The target is P53 and DNA damage-regulated protein 1, from Actinomadura: MTPGKVPNPKYQELEQLLRRLKRDADIVERALDKPVRRMDSRQVWVSDKGGAATVFERELIDQRRRLRAAMRKLVESTEQTLHRTPKEVDPIEAGLNG

The starting design was a 92-residue minibinder: MTKKEKLIAAIEDLAEGIIKALRIAGDDGNGELADAALNIVSLLANLSKSSLNNAEKDVKDDPELMEVVERTRKILNDEIDEATRKIKATMQ

Predicted starting complex, target first:
């Protein structure tokens, strides 16, 4: 530890947030896997009118991809913020939390 | 399981996944994460609307299945509203 400095509580908070966010992102990214597998089987459609099952399945897979991309971007943005946050700060700066 | 029961289960599985993601976005979406969380909620809202509208087309002639679709729509809309409320409350 650099003399005259203390651990930055904001860095510690971001580090804890990032760990939780990565766990939560994994959950969100997998949240649509079960319904995608069920729809892909085609065992669930009552009617075959107009290829609705094919359109629905394709849209669901596309939206899962978009959701996964959005979650990964959020994790990446948080990681970049953490990298820009100093690990140690002056005691006055650390004590300004209100 | 009948085809009807399988479809009900599929709609419930979809709702479960969307709700889980919505609640995470609502719980995590504070401070610097609020705007990103609102974007996630918007994606989930679009998914909810598109999937239930397509399911409706497939089941419109079956009153029981239509009831499942409409009940699910209400549940998901309520969850979307709650997640949005939680995130916006942190942006003050």
């Amino acid at each position: 530890m650099t003399p005259g400095k203390v651990p930055n509580p904001k860095y510690q908070e971001l580090e804890q947030l990032l760990r939780r966010l990565k766990r939560d992102a994994d959950i969100v990214e997998r949240a649509l896997d079960k319904p995608v597998r069920r729809m892909d089987s085609r065992q669930v459609w009552v009617s075959d009118k107009g290829g609705a099952a094919t359109v629905f399945e394709r849209e669901l897979i596309d939206q899962r991809r978009r959701l996964r991309a959005a979650m990964r971007k959020l994790v990446e943005s948080t990681e970049q913020t953490l990298h820009r946050t100093p690990k140690e700060v002056d005691p006055i700066e650390a004590g300004l939390n209100g | 399981m009948t085809k009807k029961e399988k479809l009900i289960a599929a709609i419930e599985d979809l709702a479960e996944g969307i709700i889980k993601a919505l609640r995470i976005a609502g719980d995590d979406g504070n401070g610097e994460l609020a705007d990103a969380a609102l974007n996630i909620v918007s994606l989930l809202a679009n998914l909810s609307k598109s999937s239930l509208n397509n399911a409706e087309k497939d089941v419109k002639d079956d009153p029981e299945l239509m009831e499942v679709v409409e009940r699910t729509r209400k549940i998901l809309n309520d969850e979307i509203d709650e997640a949005t409320r939680k995130i916006k409350a942190t942006m003050q």

Let's begin with the site. The binder laid two helices across a largely helical face of the target. Down the middle ran nonpolar target residues, including Val28, Leu32, Phe56, Leu67 and Met71. At one end sat the target's Arg20 and Asp24, and at the other a loop carrying its Val44, Trp45 and Ser47.

Nothing was measured in a lab: every structure and outcome came from computer prediction. Each change was made to the best sequence so far, which I'll call the working design.

## Trial 1: Asn54→His

Asn54, on the binder's second helix, rested against the target's Phe56 and hydrogen-bonded to its Glu59. The Asn54→His variant's predicted affinity stayed about level with the working design, so the change was left behind. Histidine touched target Val55 and Phe56 without the hydrogen bond, which suggests that bond was dispensable.

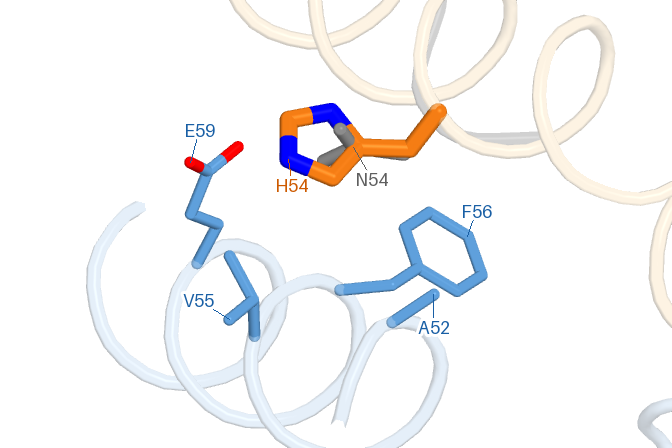
Asn54→His, with the old side chain in gray, the new one in orange, and target Ala52, Val55, Phe56 and Glu59 in blue. Each close-up shows one of several predicted models, with close polar atoms joined by dashes; a bond that most other predictions lack is treated as absent in the text.

## Trial 2: Ala21→Lys

On the binder's first helix, Ala21 sat against the target's Val28. Swapped into the working design, Ala21→Lys severely impaired predicted binding and was dropped. The variant could not be placed reliably on the target, so its contacts are unknown. Plausibly, a long, charged chain did not fit where a methyl group had met a nonpolar surface.

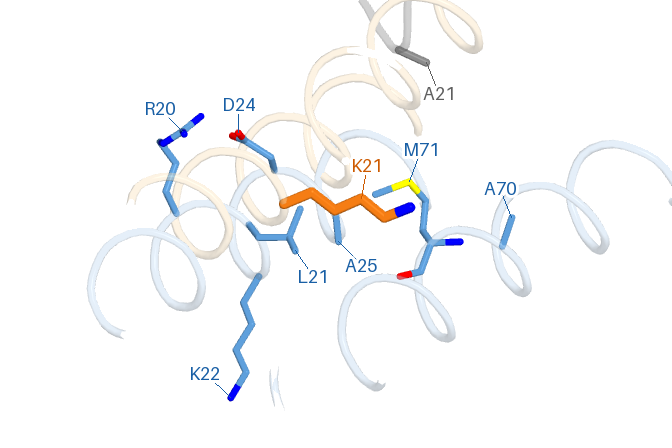
Ala21→Lys, laid onto the earlier design's pose, near target Leu21, Asp24, Ala25 and Met71.

## Trial 3: Ala55→Ile

Ala55, on the binder's second helix, had no consistent contact with the target. The sequence containing Ala55→Ile was predicted to bind far more tightly, and it became the working design. Isoleucine reached the target's Met39, Trp45 and Phe56, probably filling a hydrophobic hollow that alanine had left open. Nearby, binder Leu7 gained contact with target Met39, and binder Asp58 added a hydrogen bond to target Ser47.

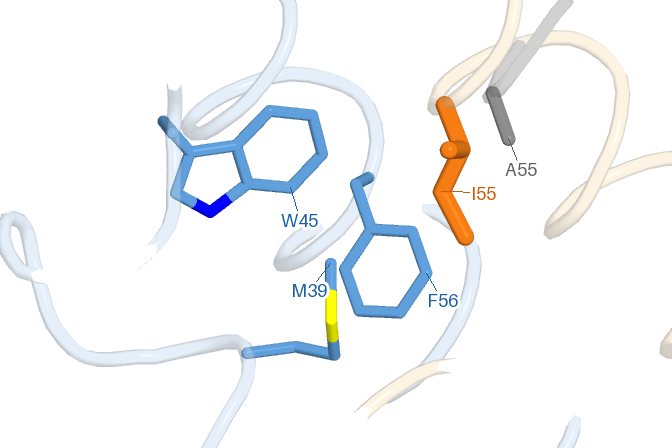
Ala55→Ile beside target Met39, Trp45 and Phe56.

## Trial 4: Ile24→His

Back on the first helix, the binder's Ile24 lay across target Asp24, Ile27 and Val28. The Ile24→His variant's computed affinity sank far below the working design's, so isoleucine stayed. Histidine formed a hydrogen bond to target Asp24 and still touched Ile27, but let go of Val28. The new polar bond apparently could not repay the loss of a good nonpolar fit.

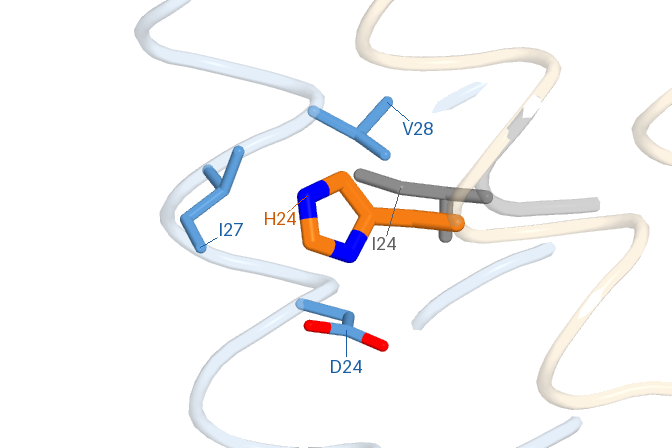
Ile24→His facing target Asp24, Ile27 and Val28.

## Trial 5: Leu7→Ile

Early in the same helix, binder Leu7 touched the target's Met39 and Val44. Putting Leu7→Ile into the working design weakened modelled binding, and it was not kept. Isoleucine held target Val44 but missed Met39, as now did binder Ala10 and Ile55. Leucine and isoleucine are isomers, so shape was the likely cause: branching nearer the backbone may have unsettled the cluster.

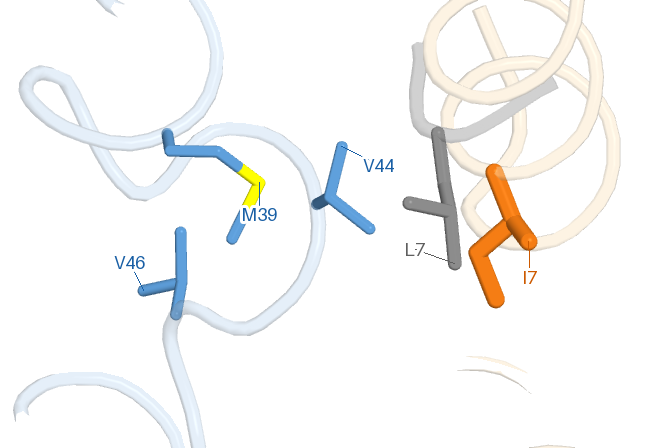
Leu7→Ile near target Met39, Val44 and Val46.

## Trial 6: Lys57→Asp

The binder's Lys57, on the second helix, only grazed target Ser47, Lys49 and Ala52. With Lys57→Asp, the sequence was expected to bind about as tightly as before, and the working design stood. Aspartate found no lasting partner on the target. This position was probably too peripheral for even a charge reversal to matter.

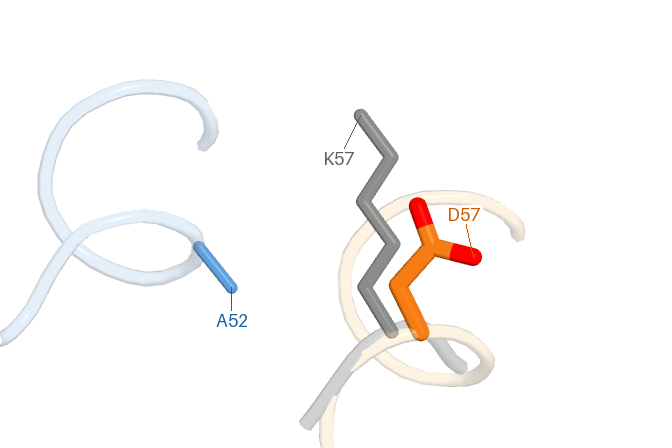
Lys57→Asp with target Ala52.

## Trial 7: Asp58→Val

Next door, binder Asp58 leaned on target Trp45 and Val46, and hydrogen-bonded to the loop backbone from Val46 to Asp48 and to the side chain of Ser47. Predicted affinity for the Asp58→Val variant fell steeply, and it was discarded. Valine touched only target Ala52. A carboxylate can accept hydrogen bonds from a loop and valine's side chain cannot, which likely explains the fall.

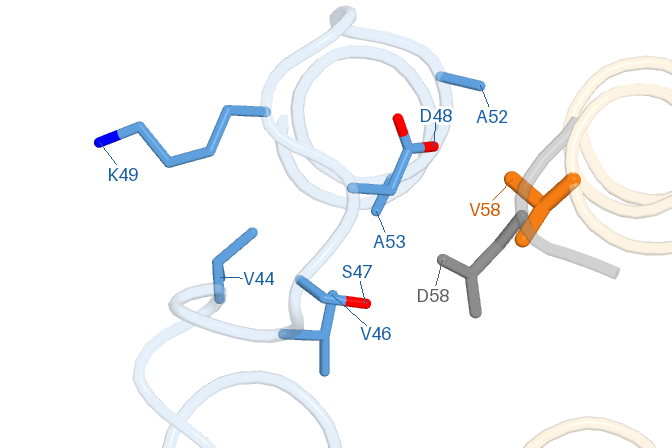
Asp58→Val beside target Val46, Ser47, Asp48 and Ala52.

## Trial 8: Ile18→Trp

Ile18, on the binder's first helix, made only glancing contact with target Leu32. Introducing Ile18→Trp badly damaged computed binding, so isoleucine remained. Tryptophan also just brushed that leucine, while binder Asp28 lost touch with target Leu21. These contacts don't explain so large an effect, though the bulky ring may have disturbed the binder's own packing.

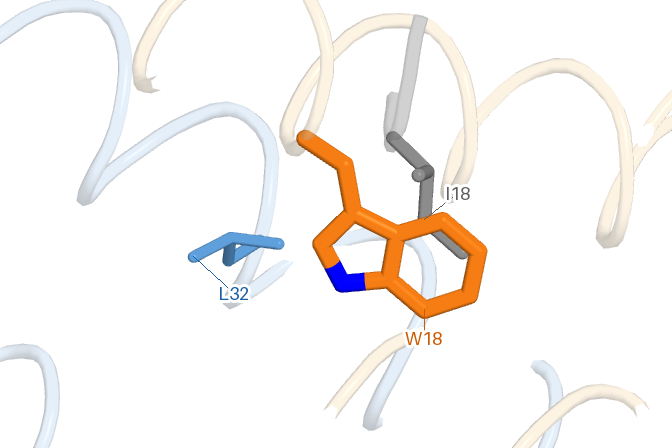
Ile18→Trp near target Leu32.

## Trial 9: Leu43→Phe

On the second helix, binder Leu43 lay along the target's Arg66. The sequence containing Leu43→Phe was predicted to bind more loosely and was set aside. The ring touched target Gln63 and Leu67 as well as Arg66, but elsewhere binder Leu7, Leu47 and Asn54 lost contacts with target Met39, Leu60 and Glu59, respectively. Making room for it may have shifted the rest of the interface.

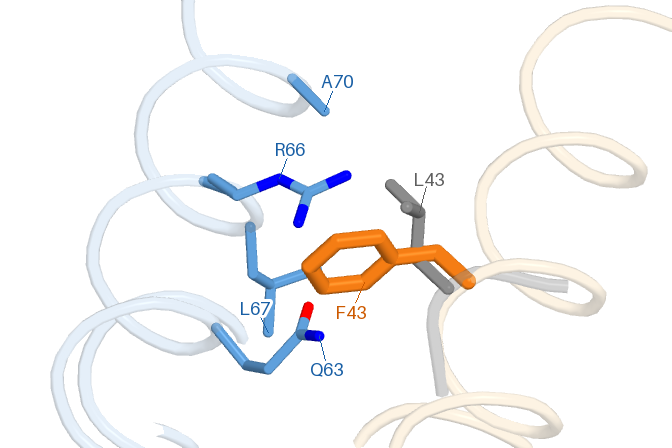
Leu43→Phe against target Gln63, Arg66, Leu67 and Ala70.

## Trial 10: Asp58→Gly

Now we return to binder Asp58 and its hydrogen bonds to the target loop around Ser47. The Asp58→Gly variant's modelled affinity dropped far below the working design's, and aspartate was retained. Glycine merely skimmed target Trp45. Since both valine and glycine fared poorly, the likeliest cause was the missing carboxylate, more than any crowding by its replacement.

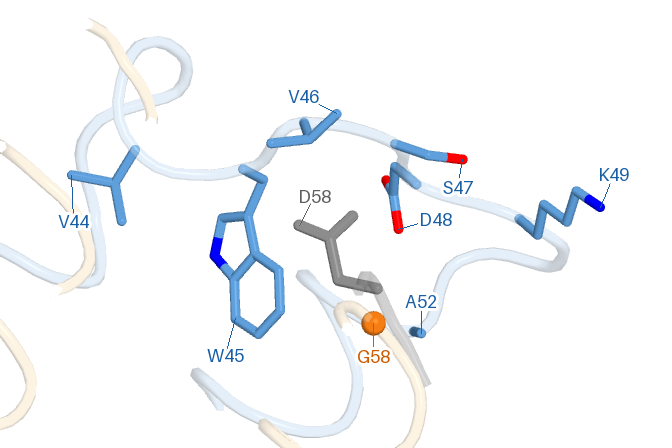
Asp58→Gly beside target Trp45, Val46, Ser47 and Asp48.

## Trial 11: Leu14→Ala

Midway along the first helix, binder Leu14 met the target's Pro35. Placed in the working design, Leu14→Ala reduced predicted binding and went no further. Alanine kept target Pro35 and even reached Phe56, but contacts rearranged elsewhere, with binder Leu7 leaving target Met39 and binder Asn54 leaving target Phe56. Leucine's bulk may have helped hold the helices at a suitable spacing.

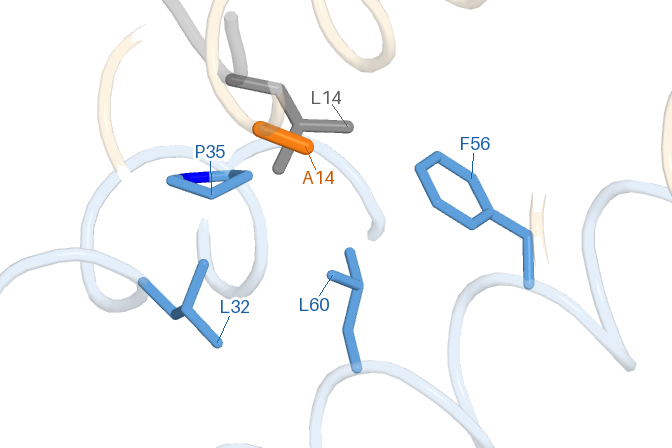
Leu14→Ala near target Leu32, Pro35, Phe56 and Leu60.

## Trial 12: Asp28→Val

In the loop after the first helix, binder Asp28 formed a salt bridge with target Arg20 and touched Leu21, but also sat near the target's negatively charged Asp24. The sequence carrying Asp28→Val was computed to bind more tightly and became the working design. Valine lightly touched target Leu17, Arg20, Leu21 and Leu74, and the backbone of binder Asp27 gained a hydrogen bond to target Arg20. Removing charge repulsion beside a leucine-rich patch probably outweighed the lost salt bridge.

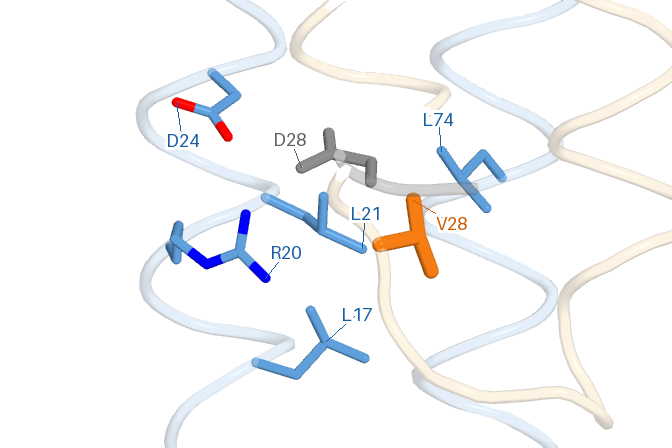
Asp28→Val among target Leu17, Arg20, Leu21, Asp24 and Leu74.

## Trial 13: Leu44→Pro

Within the second helix, binder Leu44 rested on target Leu67. The Leu44→Pro variant's expected affinity held roughly level, leaving the working design as it was. Proline kept that contact, while others were gained and lost around the interface. Proline usually strains a helix, and the contacts don't explain why it was tolerated here.

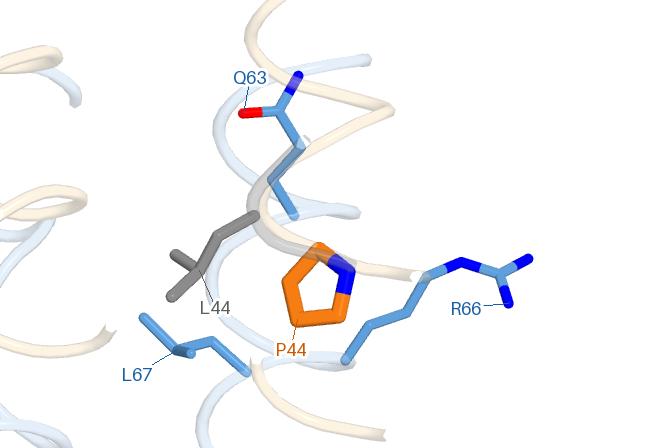
Leu44→Pro facing target Gln63, Arg66 and Leu67.

## Trial 14: Ile40→Lys

One turn earlier, binder Ile40 nestled among target Ala70, Met71 and Leu74. Swapped in, Ile40→Lys sharply impaired predicted binding and was rejected. Lysine made only faint contact with target Val28, Leu67 and Met71, while binder Ala21 and Ala36 parted from target Val28 and Leu74, respectively. Burying a charge in this hydrophobic patch was probably too costly.

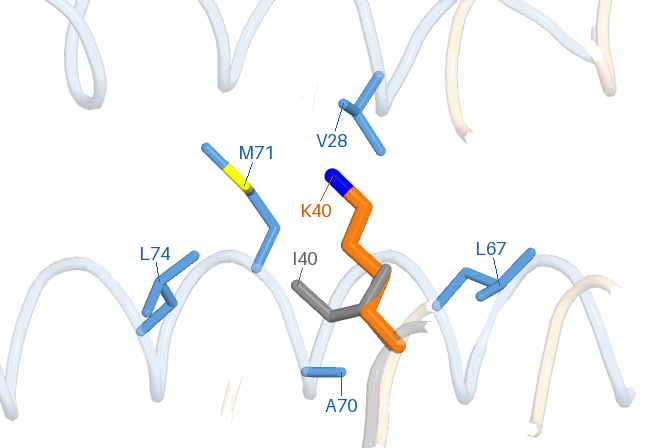
Ile40→Lys among target Val28, Leu67, Ala70, Met71 and Leu74.

## Trial 15: Leu44→Tyr

Consider binder Leu44 again, still against target Leu67. The sequence containing Leu44→Tyr was modelled as binding more loosely, so leucine stayed. Tyrosine touched target Val28 as well as Leu67, but binder Asp13 and Ile24 lost their packing against target Arg38 and Ile27, respectively. Given that compact proline was tolerated, the large ring may have exceeded the available room.

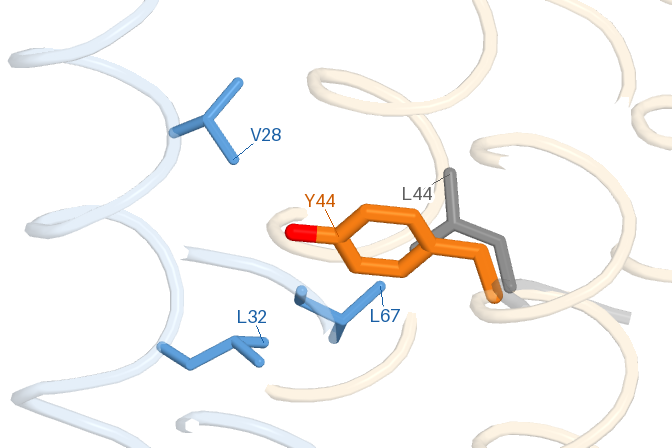
Leu44→Tyr near target Val28, Leu32 and Leu67.

## Trial 16: Ser51→Gly

Further along the second helix, binder Ser51 sat against target Phe56. The Ser51→Gly variant's predicted affinity remained close to the working design's, and the change was not adopted. Glycine scarcely reached the ring, but other contacts appeared, including binder Ile55 with target Trp45. Either serine contributed little or its neighbors made up the difference.

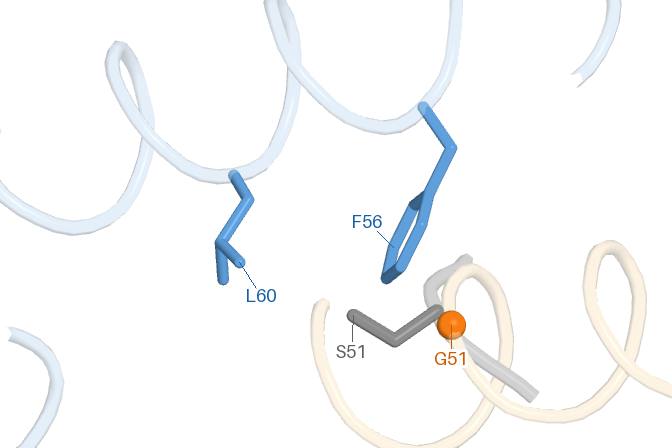
Ser51→Gly beside target Phe56 and Leu60.

## Trial 17: Asn54→Val

Binder Asn54 still touched target Phe56 and hydrogen-bonded to Glu59. In the working design, Asn54→Val left computed binding essentially unaltered, so asparagine stayed. Valine met target Trp45, Ala52 and Phe56, while the bonds from binder positions 50 and 54 to target Glu59 both disappeared. As with histidine, extra packing seems to have been an even trade for hydrogen bonding.

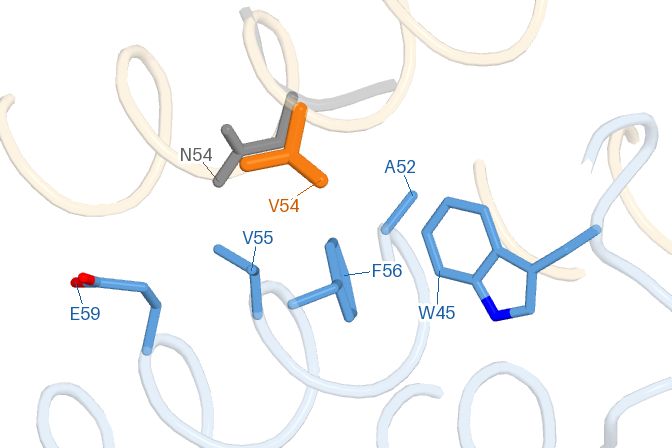
Asn54→Val among target Trp45, Ala52, Val55, Phe56 and Glu59.

## Trial 18: Ser50→Arg

A turn away, binder Ser50 also hydrogen-bonded to target Glu59. The sequence with Ser50→Arg was predicted to bind with much the same tightness and was not carried forward. Arginine made a salt bridge to that glutamate. The attraction may have been offset by the cost of shedding water and ordering a flexible side chain.

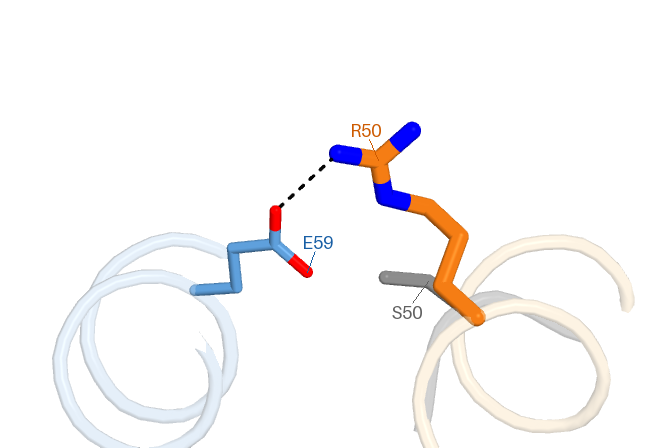
Ser50→Arg with target Glu59.

## Trial 19: Ala10→Leu

On the first helix, binder Ala10 touched the target's Arg38 and Met39. The Ala10→Leu variant's predicted affinity rose above the working design's, and the change was kept. Leucine retained both partners and extended to target Pro35, Val44, Trp45 and Phe56. Binder Lys6 also gained a hydrogen bond to the backbone of target Gln43, although binder Asp13 lost its salt bridge to target Lys34. Fuller packing of this nonpolar hollow was the likely benefit.

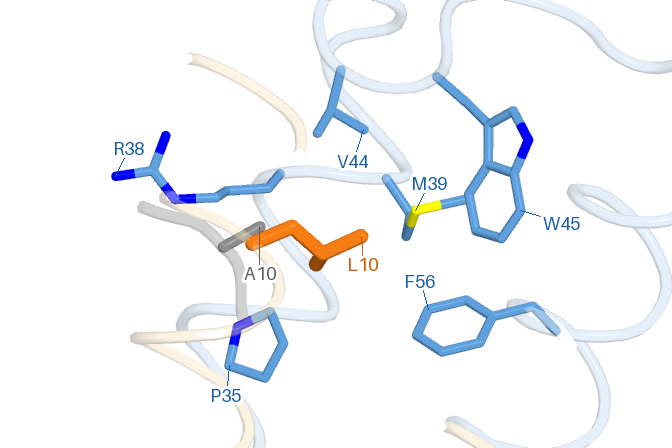
Ala10→Leu among target Pro35, Arg38, Met39, Val44, Trp45 and Phe56.

## What the predictions favor

The best design overall carried Ala10→Leu + Asp28→Val + Ala55→Ile and was predicted to bind far more tightly than the start.

Here is its sequence: MTKKEKLIALIEDLAEGIIKALRIAGDVGNGELADAALNIVSLLANLSKSSLNNIEKDVKDDPELMEVVERTRKILNDEIDEATRKIKATMQ

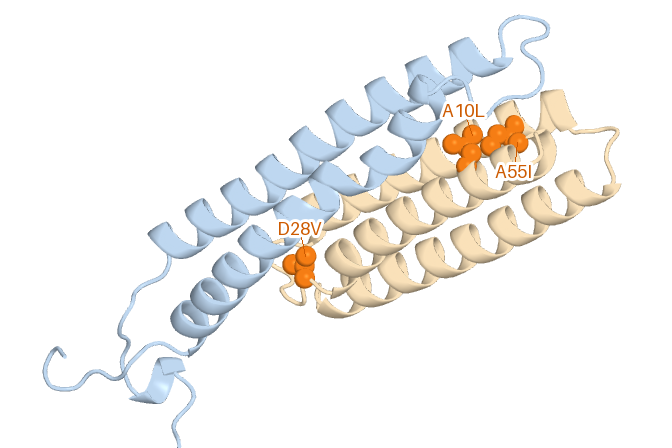
The whole final complex, with the target in pale blue, the binder in pale orange, and side chains that differ from the start as orange spheres.

So what does this target want from a binder? The predictions favor substantial aliphatic side chains at binder positions 10 and 55, reaching toward the target's Met39, Trp45 and Phe56, with leucines at binder positions 7 and 14 in support. They also favor aspartate at binder position 58, where it can hydrogen-bond to the target's loop.

Along the target's helices, they favor a close nonpolar fit, with a small alanine at binder position 21 and isoleucines at 24 and 40. At binder position 28, near the target's Asp24, neutral valine is preferred to aspartate. Binder positions 50, 51, 54 and 57 look more forgiving, at least for the changes tried.

What they disfavor is lysine at binder position 21 or 40, histidine at 24, and bulky aromatic rings at 18, 43 or 44. Added bulk seems to pay where the target leaves a nonpolar space to fill, so judge each new contact by what happens across the whole interface.